# Minibinder design against an Abi family protein from Weissella confusa

Target sequence: MAKPIKESSTIPEQLQKLISRGLIINDIFYANERLSSIGYYNIINAYKAPFLRTTGAEKFIPGITFEDIDNIYRFDKRQRRILQNTLEDIEQQLRQITTRKFIEVHGDDPEKYYDMKAFREFKNSDAYRRFSNKITYPALENHFSTF

Starting binder: MSFKIKHYKKLKKTIKKEFEDLMEDYRKLLKKLPDDLKKKLKKYEKEIEKGKKDILKLLEDALDMIEDMAN

Backbone model:
């Protein structure tokens, strides 16, 4: 286990930590539900950096609320869903066409079907590899972590 | 084959519209933030545009492959 002390943190302890660092939590019940369903590392640690003061201590910029962070989280997840859904549609359509063309040329040998040159070239392309990295890592999260 | 090309062209148009809406929503989200934080977060509009460009390039690459297989 990489972080056993953090795994023992309760939701109330997490909320207390956020409040002690200056985060405004207008609706504690809502914040509790978001932390419970998403996880502290996934919503707070991943997106907090722009909202922090530039000093060495981890304190939030005055006036920043839990909702401000959650809104950025929600936006980034929506962006990732759009990209992921589009990629899945492209892959499904391309797989159908390559399979159909393969059968027309080589017959219906199931083992040969799954070894389609065109589909492999698509997945090995620079564009696909770069895009696949963005789907794996949320776009805003990657930039926020460099703060 | 022509139906698949038509599907991809419709998808391209849909994706452009979705990214226009995404950018509008991002800008609305930033509007209520302090000016210094707004400036920081506005820089990430370039990453939204890059995501759009990357997915549209992928659509064009897929369409090119479909056309090559038709010949």
């Amino acid at each position: 286990m990489a972080k056993p002390i953090k795994e023992s943190s309760t939701i109330p302890e997490q909320l207390q930590k956020l409040i002690s660092r200056g985060l405004i939590i207008n609706d504690i019940f809502y914040a509790n539900e978001r932390l419970s369903s998403i996880g502290y590392y996934n919503i707070i640690n991943a997106y907090k950096a722009p909202f922090l003061r530039t000093t060495g201590a981890e304190k939030f910029i005055p006036g920043i609320t839990f909702e401000d962070i959650d809104n950025i989280y929600r936006f980034d997840k929506r962006q990732r869903r759009i990209l992921q859904n589009t990629l899945e549609d492209i892959e499904q359509q391309l797989r159908q066409i390559t399979t159909r063309k393969f059968i027309e040329v080589h017959g219906d040998d199931p083992e040969k079907y799954y070894d389609m040159k065109a589909f492999r070239e698509f997945k090995n392309s620079d564009a696909y590899r770069r895009f696949s990295n963005k789907i794996t890592y949320p776009a805003l999260e990657n930039h926020f972590s460099t703060f | 084959m022509s139906f698949k090309i038509k599907h991809y062209k419709k998808l391209k148009k849909t994706i452009k519209k979705e990214f226009e809406d995404l950018m509008e929503d991002y800008r609305k989200l930033l509007k209520k933030l302090p000016d210094d934080l707004k400036k920081k977060l506005k820089k990430y509009e370039k990453e939204i545009e890059k995501g759009k460009k990357d997915i549209l390039k992928l659509l064009e690459d897929a369409l090119d492959m479909i056309e090559d297989m038709a010949n």

All structures and effects on binding here come from computational prediction, and none is measured.

## The second helix and the target's aromatic residues

Put simply, K40->R + E47->S + M65->L + I66->V is predicted to make this binder stick more tightly. K40 lay against the target's F147, whereas R40 hydrogen-bonds to the backbone of target P50 and L52. S47 trades contact with target H143 for a hydrogen bond to F144's backbone. L65 and V66 retain contact with target F122 and I97, respectively. The new hydrogen bonds may explain the gain, and all four mutations enter the working design.

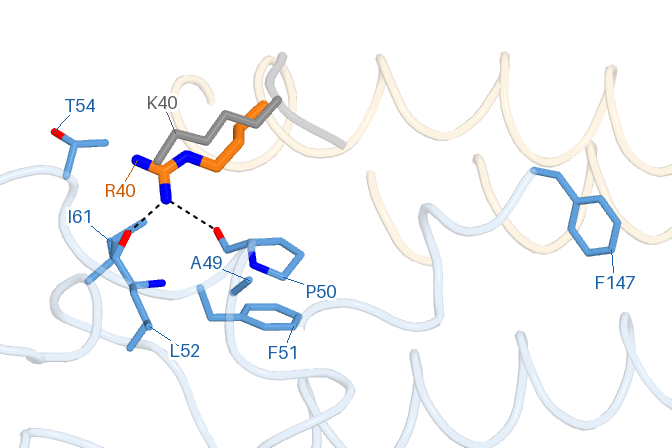
K40->R near target P50, L52 and F147, with the old side chain gray, the new one orange and target residues blue. These views use one predicted model apiece and draw its polar contacts as dashes; the discussion ignores those that don't recur across predictions.

Predicted affinity for the F19->L + L58->Y + D61->V variant drops sharply. L19 moves from the target's L83 to I82. The larger Y58 gains target L87 and I90 but loses A127 and F131, suggesting a poorer fit among the aromatic rings. V61 touches target F122, as aspartate did. The working design stands.

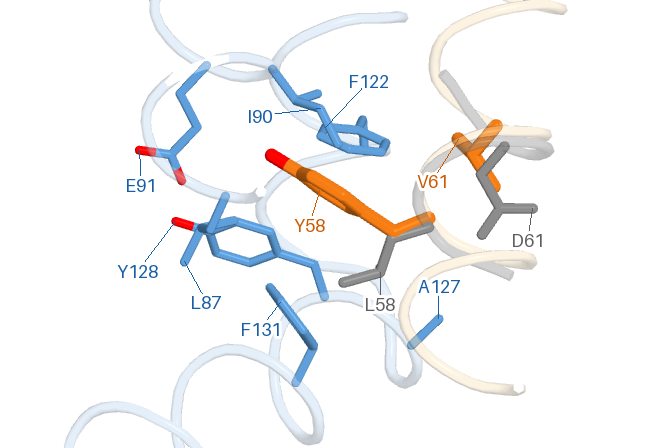
L58->Y + D61->V among target L87, I90, F122, Y128 and F131.

M1->Q + L22->F + Y44->W + I48->N at this interface: strongly unfavorable in the prediction. The variant has no reliable bound pose, so its new contacts are unknown. Previously, M1 touched the target's I97, L22 and I48 shared F75, and Y44 lay against P50 and F144. Added bulk or lost hydrophobic surface could be responsible. Nothing is kept.

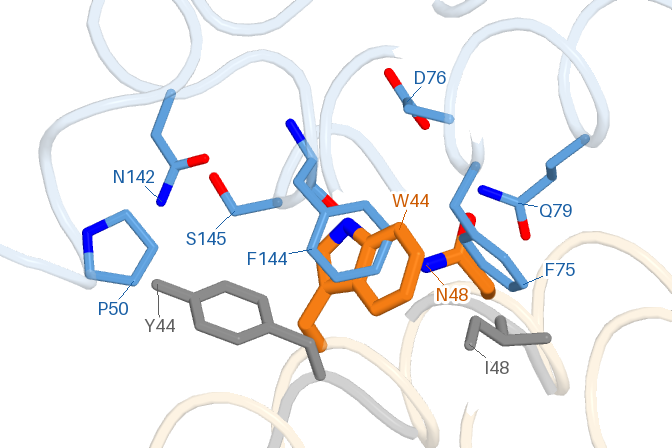
Y44->W + I48->N laid onto the earlier pose, near target P50, F75 and F144.

Next comes L22->Q + Y26->I + R40->N + L58->Q, modelled as a far looser binder than the working design, which stays. Again, the complex cannot be placed with confidence. Glutamines replace leucines that packed around the target's F75 and F122, Y26 loses the ring that met F75, and N40 is probably too short for arginine's backbone bonds.

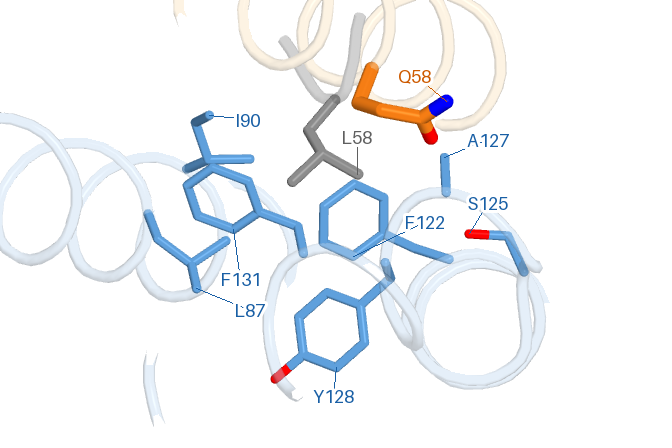
L58->Q laid onto the earlier pose, near target F122, Y128 and F131.

The E18->A + Y44->D + L58->R variant is expected to bind much more weakly, and is dropped. The pose shifts: A18 meets the target's T86 instead of I82, and D44 hydrogen-bonds to H143, leaving P50 and F144. R58 finds no stable partner, plausibly because its charge suits the hydrophobic patch around target F122 poorly.

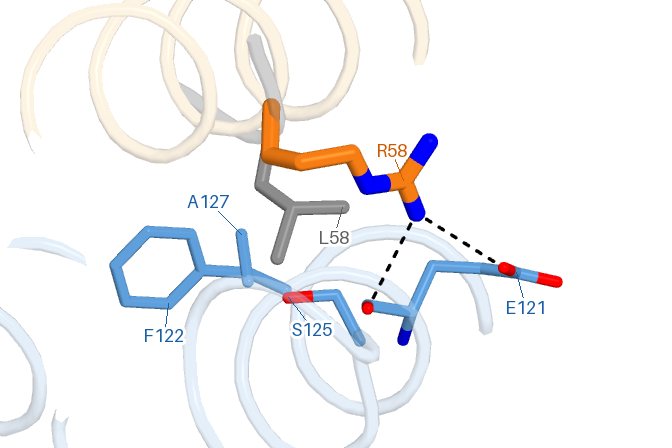
L58->R near target F122, S125 and A127, with the old binder laid onto the new pose.

## The face around target I72 and F75

K4->I + L29->F + Y44->H tightens predicted binding. I4 gives up lysine's hydrogen bonds to the target's Q93 and Q96 but stays on I97. F29 adds target D68 and I72 to leucine's contacts with N71 and F75. H44 keeps target F144 and hydrogen-bonds to D76 instead of N142. Broader packing and a polar partner for the aspartate may both help. All three join the working design.

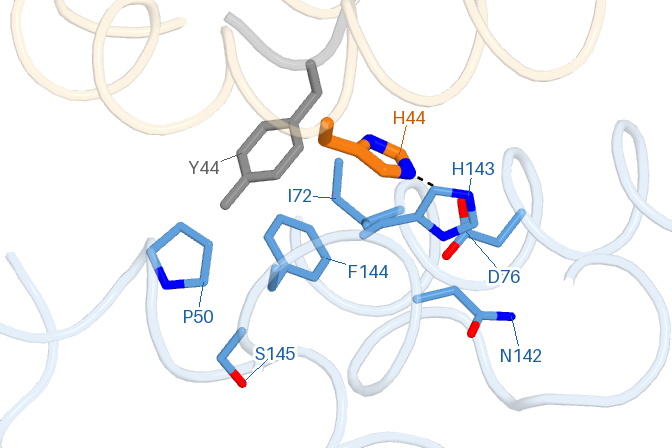
Y44->H among target I72, D76, N142 and F144.

Computed affinity for F19->G + L41->K + L65->V falls steeply. G19 loses the ring that covered the target's Q79, I82 and L83, while K41 abandons P50, I72 and F144. The shorter V65 retains target F122 but loses L94 and A118. Hydrophobic packing thins at all three sites, a likely cause, and the variant is discarded.

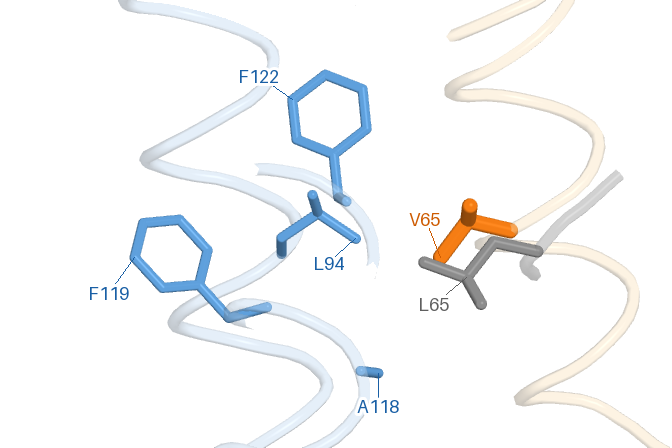
L65->V near target L94, A118 and F122.

For Y8->I + L22->M + R40->T + L41->M, the computed effect is unfavorable. I8 and T40 lose hydrogen bonds to the target's backbone, at I90 and at P50 and L52, respectively. M22 preserves leucine's contacts, and M41 trades target I72 and F144 for F51 and F147. The missing bonds may contribute. The working design is unchanged.

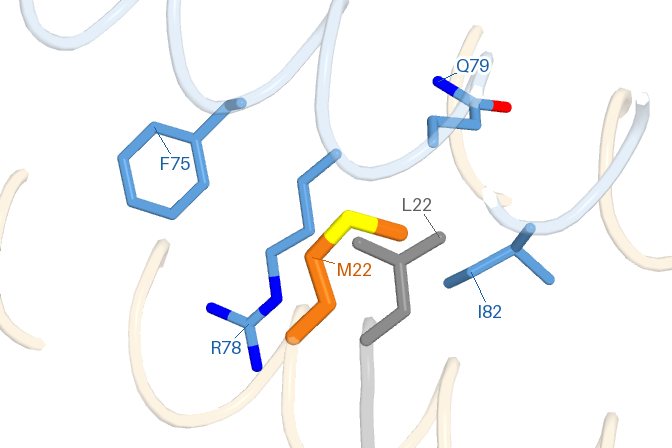
L22->M beside target F75, R78, Q79 and I82.

R40->K + I48->R + A62->L gives a looser predicted binder than the working design. R48 adds a salt bridge to the target's D76, and L62 moves from F122 to I90 and L94. K40 still touches target P50 but lacks arginine's backbone bonds, which the branched guanidinium group may be better shaped to make. None is retained.

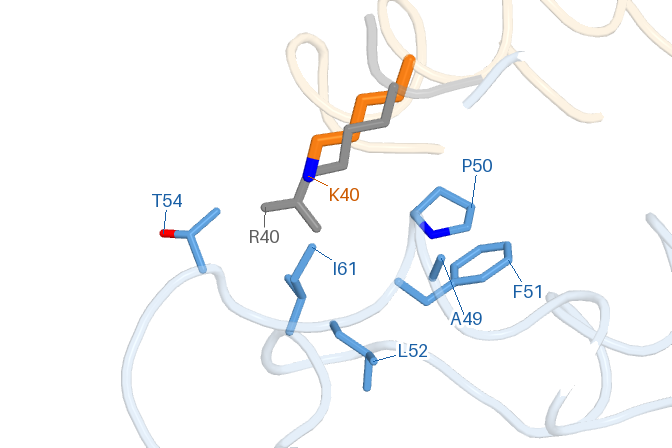
R40->K beside target P50, F51 and L52.

## The stretch from target Q79 to I97

The I15->T + F19->I + K50->R variant will presumably bind on par with the working design. T15 adds a hydrogen bond to its existing partner, the target's T86, while I19 keeps I82 but loses Q79 and L83. K50 sat near the like-charged target K134, and R50 rests on F147 instead. Gains and losses may cancel, and the mutations are not adopted.

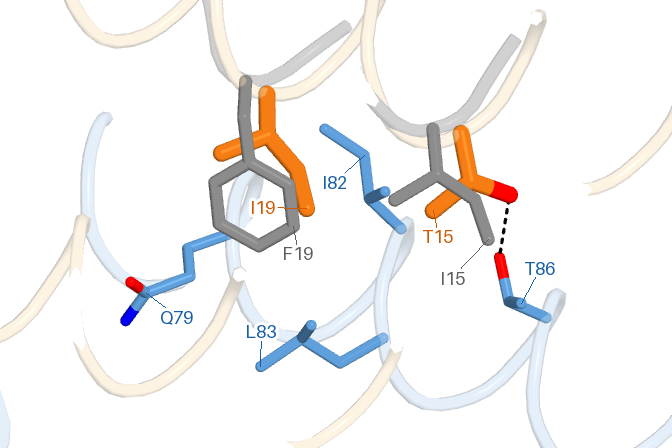
F19->I + I15->T along target Q79, I82, L83 and T86.

M1->Q + L58->W + A62->L is predicted to loosen the binder's hold. Q1 loses the target's I97. W58 leaves the patch around target F122 for T86, L87 and I90, and L62 also moves from F122 to I90. The larger side chains may not fit where the originals sat. The working design remains.

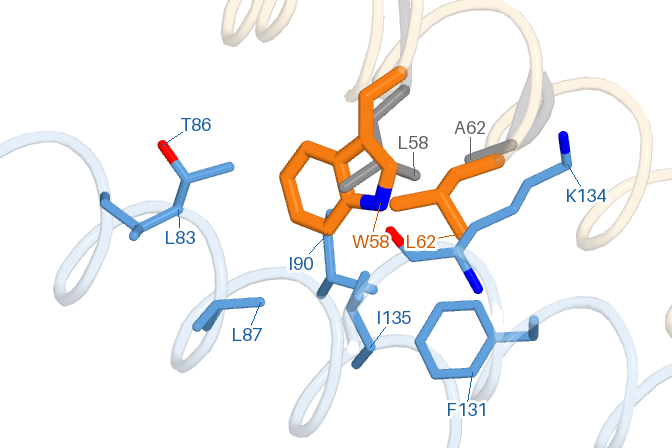
L58->W + A62->L near target T86, L87, I90 and F131, with the old binder laid onto the new pose.

Predicted affinity for Y8->L + Y26->M + L65->F stays about the same. L8 loses tyrosine's hydrogen bond to the backbone of target I90 but keeps Q93. M26 retains target F75 without I72, and F65 keeps L94 and A118 without F122. These sites seem to tolerate some hydrophobic exchange, though nothing is carried forward.

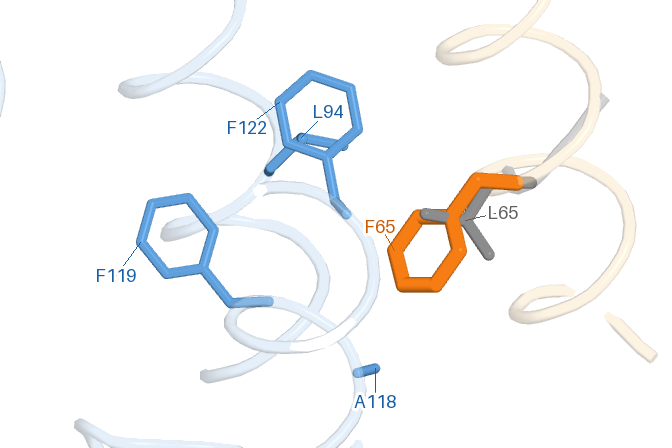
L65->F near target L94, A118 and F122.

## The middle of the interface, around target F131

Y8->L + L37->P + G51->N against the target: favorable, by prediction. L8 again keeps only the target's Q93. P37, near the start of the second helix where proline is easier to accommodate, trades target P50 for I61 while keeping F51. Where glycine hardly reached the target, N51 hydrogen-bonds to Q79 and K134 and packs against F131. Filling that space plausibly helps, though its effect is not isolated. This becomes the working design.

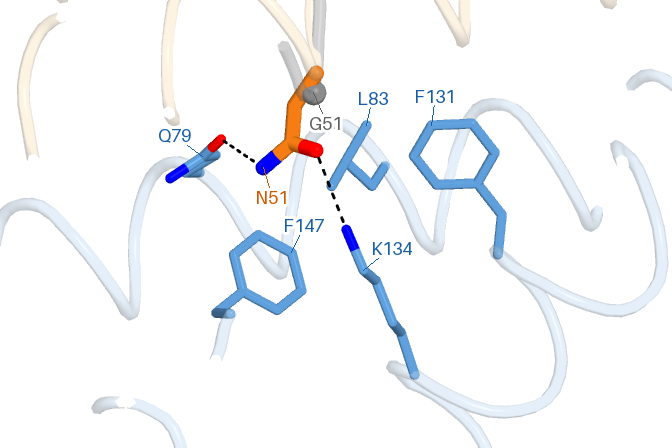
G51->N between target Q79, F131 and K134.

With L22->N + L58->I + V66->M, the modelled binder is looser than the working design. N22 loses packing on the target's Q79 but hydrogen-bonds to F75's backbone. I58 adds target L87 and F131, and M66 adds Q93 and L94. Elsewhere, binder D54 loses its salt bridge to target R130. The contacts do not clearly explain the decline, and the variant is set aside.

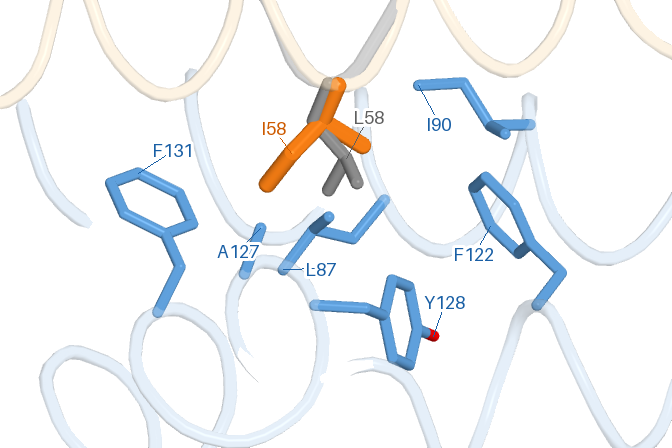
L58->I among target L87, F122, Y128 and F131.

The S2->D + I15->T + D54->G variant is expected to bind about as well as the working design, which is retained. Position 2 has no lasting target contact either way. T15 loses the target's I82 but hydrogen-bonds to T86. G54 gives up the salt bridge to target R130, suggesting that this pairing is dispensable or compensated.

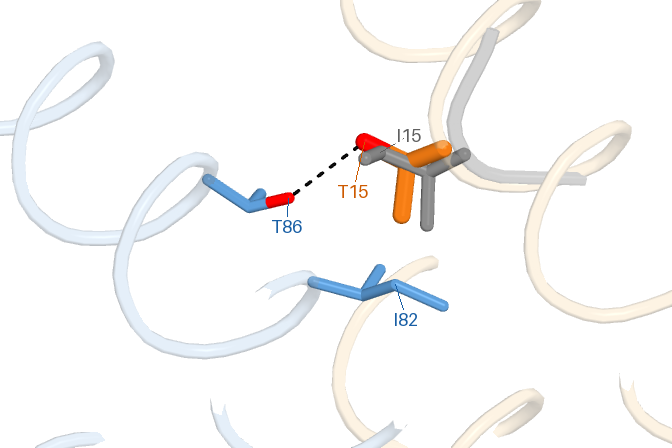
I15->T beside target I82 and T86.

E18->A + L33->N + L58->H weakens predicted binding. A18 still touches the target's I82, but N33, in the binder's loop, only grazes leucine's former partners F51 and D68. H58 leaves target F122 and Y128 for F131 and I135, and binder N51 loses its bond to target K134. Replacing two packing leucines with polar residues probably contributes. The mutations are not kept.

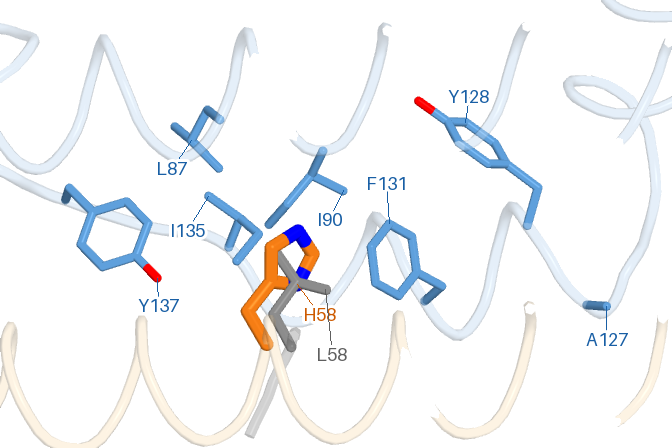
L58->H near target Y128, F131 and I135.

## What this target wants from a binder

The best design overall is predicted to bind far better than the start. It carries K4->I + Y8->L + L29->F + L37->P + K40->R + Y44->H + E47->S + G51->N + M65->L + I66->V.

Final sequence: MSFIIKHLKKLKKTIKKEFEDLMEDYRKFLKKLPDDPKKRLKKHEKSIEKNKKDILKLLEDALDLVEDMAN

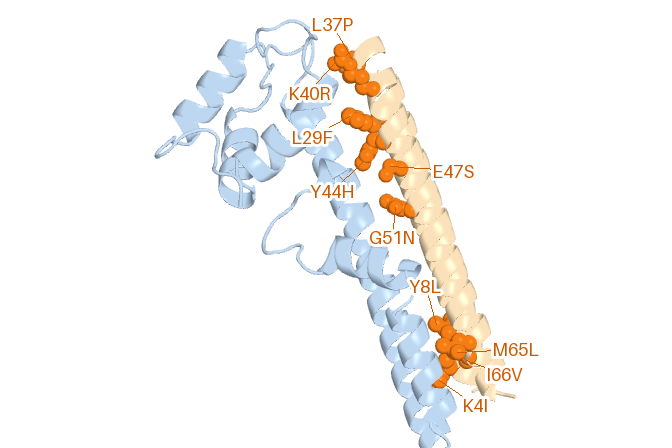
The whole final complex, with the target pale blue, the binder pale orange and side chains that differ from the start as orange spheres.

Mutations always came in groups, so preferences at single positions are inferences. The predictions favor a hydrophobic face spanning both binder helices: F19 on the target's I82 and L83, L22 along R78 and Q79, F29 on I72 and F75, L41 on P50, and L58 on F122 and Y128. They also favor polar side chains with specific partners: R40 for the backbone of target P50 and L52, H44 for D76, and N51 for Q79 and K134.

Binder positions 8, 15, 26 and 54 appear more forgiving, and position 65 accepts leucine or phenylalanine. Every variant replacing L22, R40 or L58 fares worse, even with similar side chains. The predictions favor leaving those residues in place, keeping A62 small, and avoiding glycine at 19 or a charge at 41 or 58.